The target is the bacterial ribonuclease VapC: MAIIADAGGVYGLLNRRDSAHAKLRAAVEQARDRIVIPAPVLGEIDYLLRARIGTQALLRFLSDVQIGAFNVEPLTTNDLERCSALMAKYSNLDLGLNNASVVAIAERLHSRRILTVDERDFRAVVPSSGKPFRLLPADDSPG

The starting binder is a nanobody, numbered sequentially along its chain: QVQLQESGGGLVQAGGSLRLSCAASGNTSGLLYTGWYRQAPGKEREFVAAILWDDDTKYADSVKGRFTISRDNAKNTVYLQMNSLKPEDTAVYYCASDFRAYWGQGTQVTVSS

Co-folded model of the target and the binder:
């Protein structure tokens, strides 16, 4: 199963000074599968990398996408319909398009694994499968 | 902290072969992917090859079919086997790991005609 990443997961993976960096690395290695980034999440990754590290970090990340270390997944019209439904259903969370797109892509790709450091929304959302997400690195156990 | 050390560079005639090594030391638990990059005099550093955490391999078009990247996890070492070398392969070769958070010092490869 692919690992669906939000911006915080990608940023922490790329920033060795981030407190979650080592756990994110270990979780990705243990999962042994590709990392998929919903296309809307790229805007937040752009902001985080440029604001907190610098433009060269963004350029390096884009090179990693080009070589295939990350897979960027575009949203279809059906994905956007699903995002709208999720945002309406979970309006009390103020669920945004970025997190809604992570959920929609995870459902479409039949993945329950989310790479994130922000657990609130992904703990609260019930995927269409009815089974809760496994949040990496928080839910990852050593060994 | 992870430290990377390249070795295996040198002078070789066109058509020859070299094997580069990238040995990792320090806290290597969870080390994700290792890539090889090269920089010729007066040029920008360019991607050569990478081996990912799921053992998938990626190559620049200019080296496909001639170079092979591999990994020995017991030795924490990544190799770049370079065959059919050309003068345009002359460069300093660097290994980098974990989305280029860690870099080696580089090893010179010189291919004479």

The site on VapC is largely helical. It combines nonpolar residues (Leu13, Leu14, Val28, Ile35, Ile67, Ala69 and Phe70) with charged ones, including Arg16, Arg25, Glu29, Arg32 and Asp64. Every structure and outcome here is computed, and none has been tested at the bench.

Should glycine in place of Trp53 go into the next round? No; it is predicted to undermine binding. This CDR2 tryptophan lies against the target's Val28, Arg32, Ile35 and Ala69 and makes hydrogen bonds to Arg32 and the Asp33 backbone. With glycine, no reliable pose emerges, probably because a broad contact surface is gone.

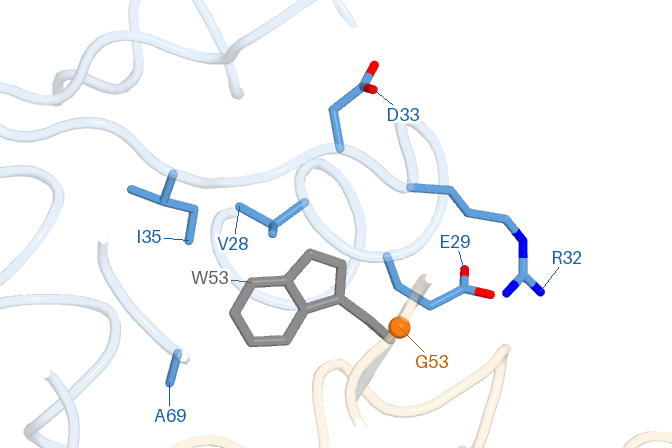
Glycine in place of Trp53, near the target's Val28, Arg32, Ile35 and Ala69, with the old side chain gray, the new residue orange and the target blue. Here and below, any dashes link polar atoms that lie close in one sampled model; the text follows the consensus of the predictions, so the two can differ.

Does asparagine in place of Leu32, together with tyrosine in place of Trp53, weaken the interaction? No, the modelled interaction tightens greatly. In CDR1, leucine touches the target's Leu13, Arg25, Val28 and Glu29, whereas asparagine hydrogen-bonds to the Glu29 backbone. Tyrosine lies along the target's Arg32, Asp33 and Arg34, bonding to the Arg34 backbone. Polar groups may suit this charged edge, though neither substitution can be credited alone. Both carry forward into the incumbent, the best design so far.

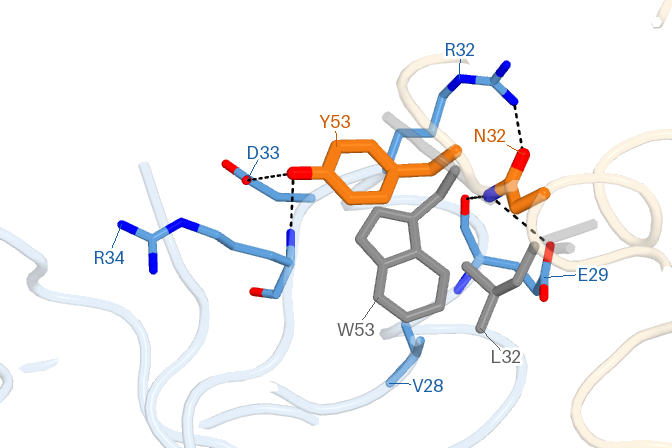
Asparagine in place of Leu32 and tyrosine in place of Trp53, near the target's Glu29 and Arg32 to Arg34, with the old binder laid onto the new pose.

How does isoleucine in place of Ala101 change binding? It erodes predicted binding. Alanine, in CDR3, only grazes the target's Arg16, while isoleucine reaches both Leu14 and Arg16. But the binder's Tyr33 loses its hydrogen bond to the target's Asp64, so the added bulk may shift the fit elsewhere.

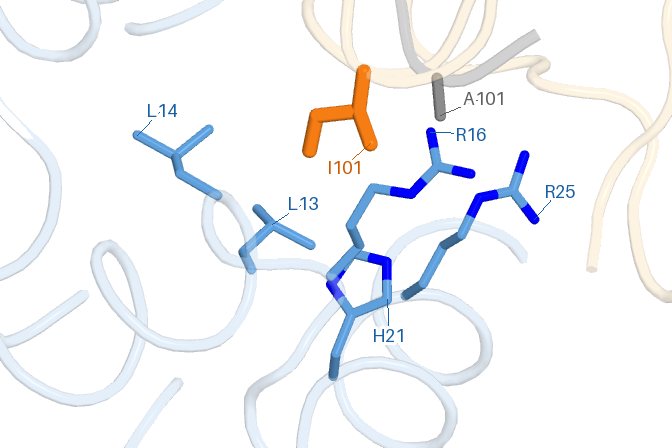
Isoleucine in place of Ala101, near the target's Leu14, Arg16 and His21.

Would a candidate with aspartate in place of Asn32 and glutamate in place of Asp54 be preferred over the incumbent? No, the incumbent is expected to bind far better. Asn32 bonds to the target's Glu29 backbone, Asp54 has no lasting contact, and the candidate finds no dependable pose. A new negative charge near Glu29 is a suspect, but this pair cannot settle the matter.

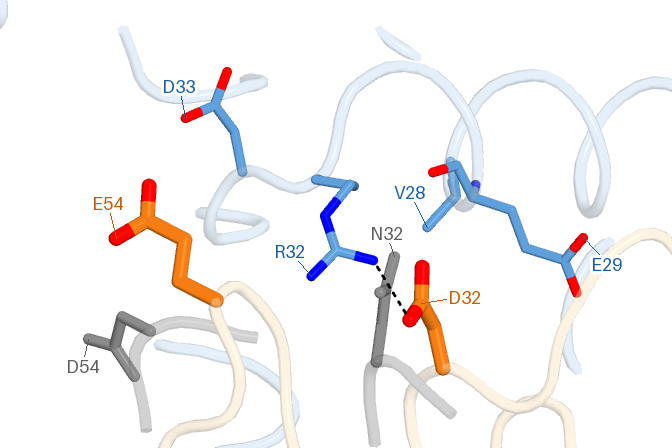
Aspartate in place of Asn32 and glutamate in place of Asp54, near the target's Glu29, Arg32 and Asp33.

Should alanine in place of Leu52 be carried forward? No; it seems to undermine predicted binding severely. This CDR2 leucine covers the target's Gly68 and Ala69, and with alanine the pose becomes uncertain. Such small target residues probably need a longer side chain to reach them.

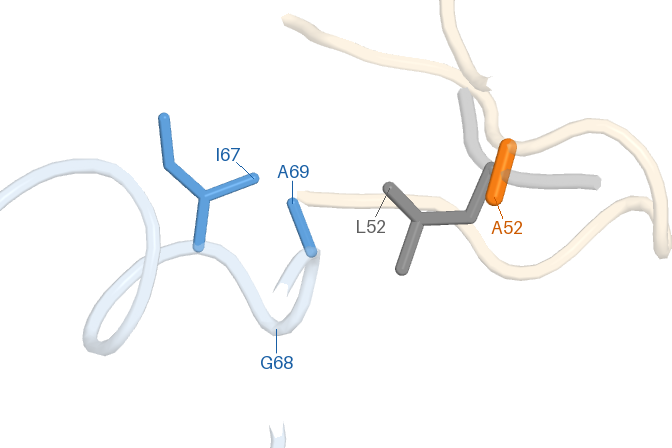
Alanine in place of Leu52, laid onto the earlier design's pose, near the target's Ile67, Gly68 and Ala69.

Does aspartate in place of Asn32, combined with isoleucine in place of Ala101, weaken the interaction? Yes, the computed weakening is large. Aspartate trades the bond to the target's Glu29 backbone for a salt bridge with Arg32, yet still sits against the acidic Glu29. Isoleucine again reaches the target's Leu14 and Arg16, while the binder's Tyr53 slips off Arg32 and Asp33. Isoleucine alone costs less, which suggests that aspartate adds harm despite its salt bridge.

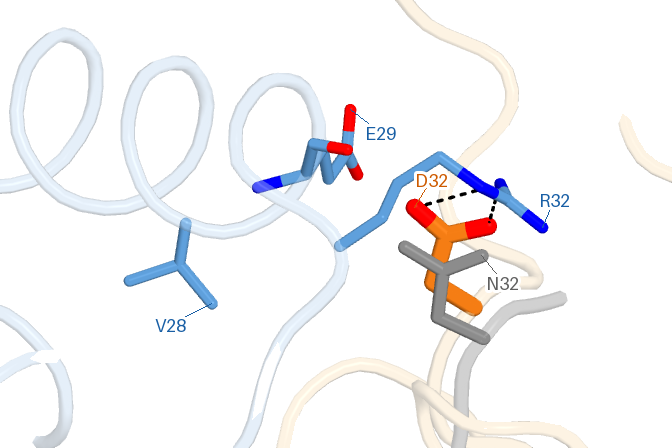
Aspartate in place of Asn32, near the target's Val28, Glu29 and Arg32.

What does aspartate in place of Ala101 do to binding? It sharply erodes predicted binding. Where alanine brushes the target's Arg16, aspartate pairs with Arg25, and the binder's Tyr53 loses touch with the target's Arg34. The contacts do not fully explain the loss, but since isoleucine also fares worse, this position may simply favor a small residue.

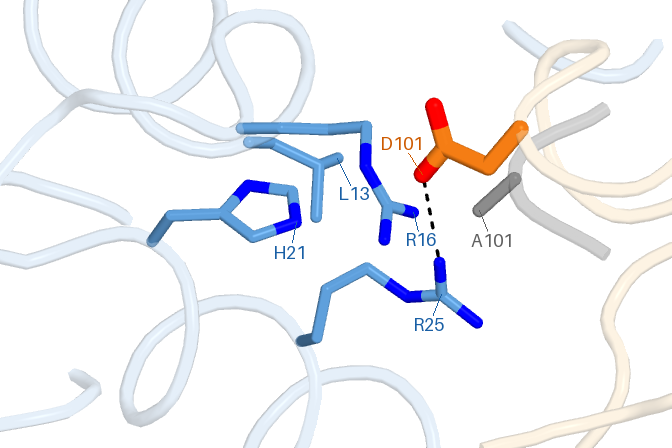
Aspartate in place of Ala101, near the target's Arg16, His21 and Arg25.

Would glutamine in place of Arg100 be preferred over the incumbent? Yes, it is predicted to bind better. This CDR3 arginine forms a salt bridge with the target's Asp64, rests against Arg60 and bonds to its backbone. Glutamine keeps the Arg60 contacts and hydrogen-bonds to Ser63 and Asp64. A neutral amide can both donate and accept hydrogen bonds, and it may help by removing a positive charge beside Arg60. The binder's Thr28 and Gly30 also gain bonds to the target's Arg25. Gln100 joins the incumbent.

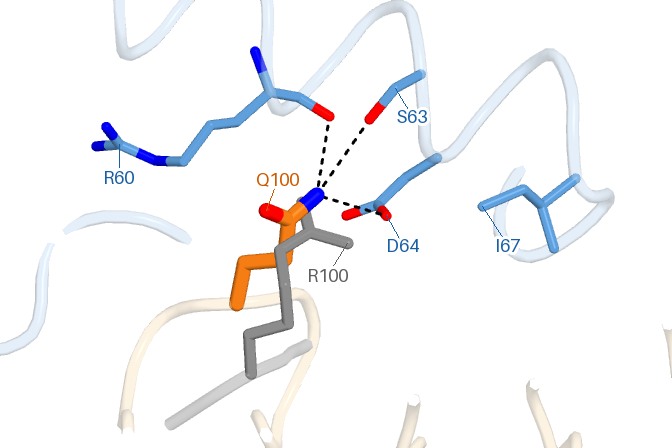
Glutamine in place of Arg100, near the target's Arg60, Ser63 and Asp64.

Should aspartate in place of Asn32, on its own, go into the next round? No; the predicted loss of binding is large. Asparagine now rests against the target's Glu29, and aspartate yields no trustworthy pose. The two side chains are nearly the same shape, so repulsion from Glu29 is the likely cause, consistent with both earlier candidates carrying Asp32.

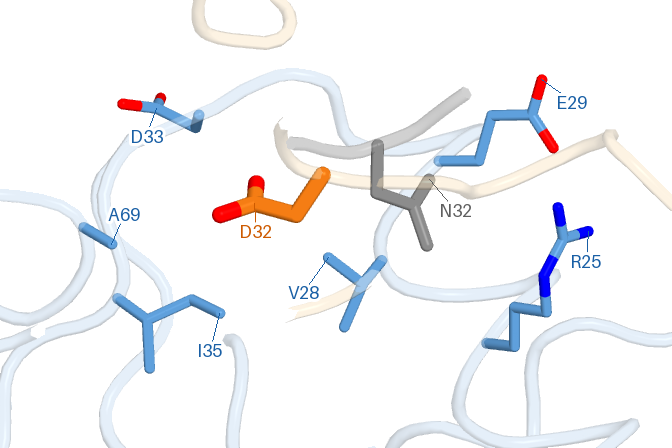
Aspartate in place of Asn32, laid onto the earlier design's pose, near the target's Arg25, Val28 and Glu29.

Does leucine in place of Phe99 weaken the interaction? Yes, it weakens the modelled interaction greatly. From CDR3, phenylalanine fills a nonpolar pocket formed by the target's Leu13, Leu14, Val28, Ile35, Ala69 and Phe70. Leucine touches Asp64 but no longer reaches Val28 or Ile35, and the binder's Gly30 loses its bond to the target's Arg25. The smaller side chain apparently leaves the pocket underfilled.

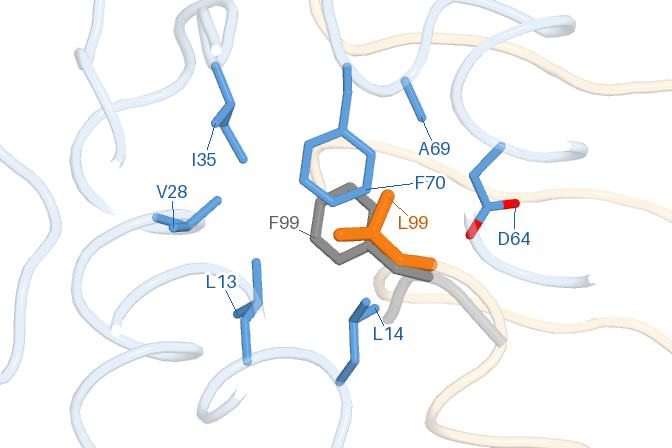
Leucine in place of Phe99, among the target's Leu13, Leu14, Val28, Ile35, Ala69 and Phe70.

How do alanine in place of Gly30 and histidine in place of Tyr102 change binding? Together they erode predicted binding badly. In CDR1, the glycine backbone bonds to the target's Arg25 and Glu29, while alanine keeps only Glu29. Tyrosine touches the target's Arg16 and hydrogen-bonds to His21, while the shorter histidine keeps only Arg16. The binder's Thr28 and Ser29 lose hydrogen bonds too. Either substitution, or both, could be responsible.

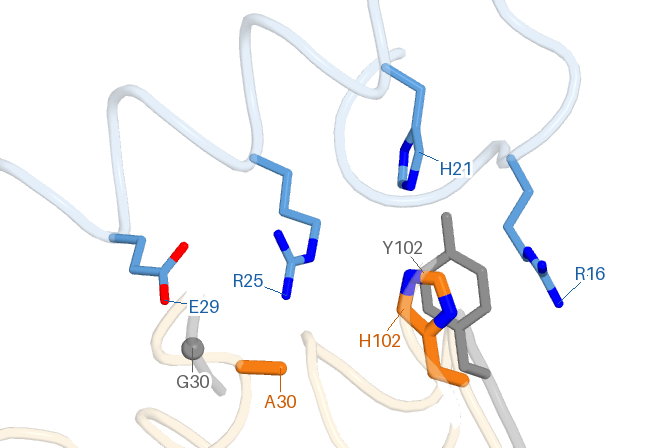
Alanine in place of Gly30 and histidine in place of Tyr102, near the target's Arg16, His21, Arg25 and Glu29.

Would a candidate with tyrosine in place of Lys58 and tyrosine in place of Phe99 be preferred? No, the incumbent is computed to bind far better. At position 58 in CDR2, either side chain touches the target's Ile67. Tyr99 occupies the pocket but loses the target's Leu14, and the bond from the binder's Gly30 to the target's Arg25 disappears. This candidate alone cannot apportion the loss.

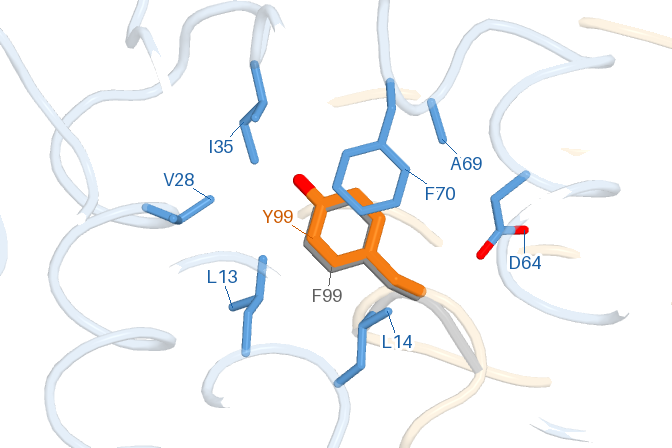
Tyrosine in place of Phe99, among the target's Leu13, Leu14, Val28, Ile35, Ala69 and Phe70.

Should tyrosine in place of Phe99, by itself, be carried forward? No; it too is expected to undermine binding. The ring keeps all of phenylalanine's pocket contacts, but the binder's Thr28 and Gly30 lose their bonds to the target's Arg25. A hydroxyl is probably awkward in so nonpolar a space. The loss is smaller than with the pair, suggesting that Tyr58 adds a cost there, which its contacts do not explain.

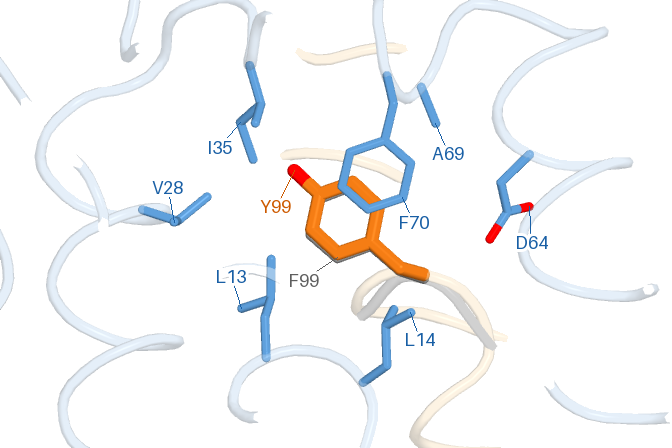
Tyrosine alone in place of Phe99, among the target's Leu13, Leu14, Val28, Ile35, Ala69 and Phe70.

Does isoleucine in place of Thr28, along with tryptophan in place of Tyr53, weaken the interaction? Yes, the predicted interaction is weaker. Isoleucine lacks the hydroxyl that lets threonine bond to the target's Arg25, and it makes no stable contact. Tryptophan holds the target's Arg32 and Asp33 but gives up Arg34. The binder's Ser29, Gly30 and Asn32 also lose contacts, so CDR1 may be loosening, though the two substitutions cannot be separated.

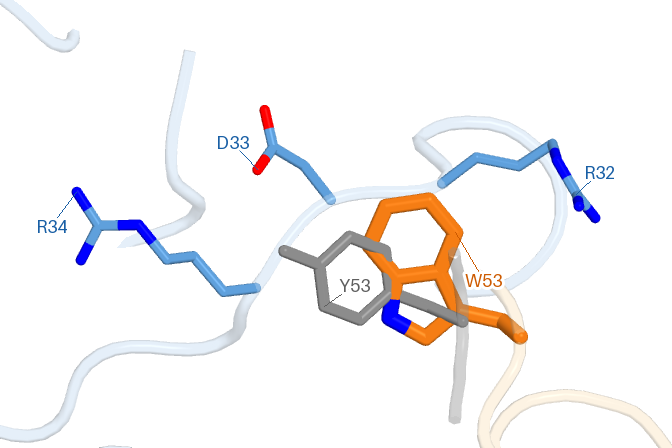
Tryptophan in place of Tyr53, near the target's Arg32, Asp33 and Arg34.

What does histidine in place of Tyr33 do to binding? It leaves predicted binding about as it is. This CDR1 tyrosine lies against the target's Asp64 and Ala69, while histidine hydrogen-bonds to Asp64 and touches Ile67 and Ala69. Either polar ring seems to serve, and the incumbent keeps Tyr33.

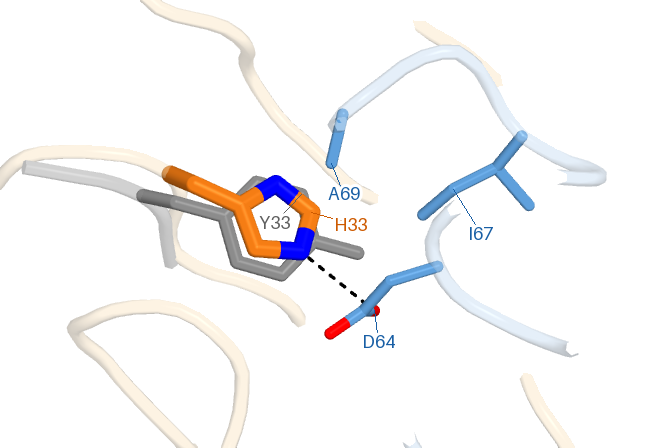
Histidine in place of Tyr33, near the target's Asp64, Ile67 and Ala69.

The best design overall carries asparagine in place of Leu32, tyrosine in place of Trp53 and glutamine in place of Arg100. It is predicted to bind far better than the start, with moderate confidence in its interface: QVQLQESGGGLVQAGGSLRLSCAASGNTSGLNYTGWYRQAPGKEREFVAAILYDDDTKYADSVKGRFTISRDNAKNTVYLQMNSLKPEDTAVYYCASDFQAYWGQGTQVTVSS

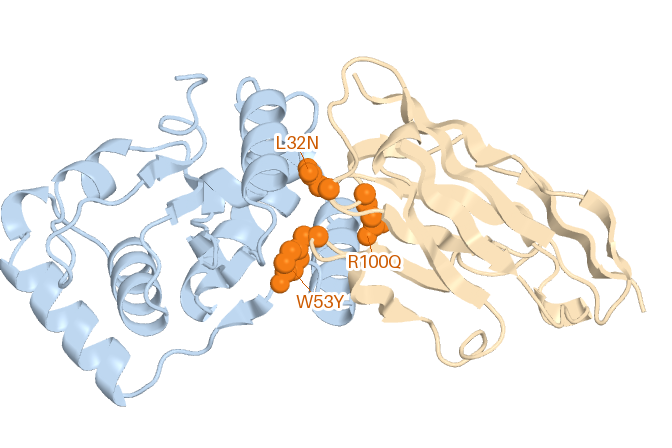
The whole final complex, with the target pale blue, the binder pale orange and the side chains that differ from the start as orange spheres.

So what does VapC want from a binder? The predictions favor phenylalanine at binder position 99 to fill the nonpolar pocket, leucine at 52 against the target's Gly68, and an aromatic ring at 53 along the target's Arg32 to Arg34, best seen as tyrosine paired with Asn32. They favor neutral amides at 32, beside the target's Glu29, and at 100, beside its Arg60, Ser63 and Asp64. The binder's CDR1 hydrogen bonds to the target's Arg25 and Glu29, and its Tyr102 contact with His21, look worth preserving, while position 33 accepts tyrosine or histidine.

The predictions argue against aspartate at binder position 32, isoleucine or aspartate at 101, stripping back the side chains at 52 or 53, and shrinking or adding a hydroxyl to Phe99. On this charged surface, a new salt bridge is no guarantee of better predicted binding.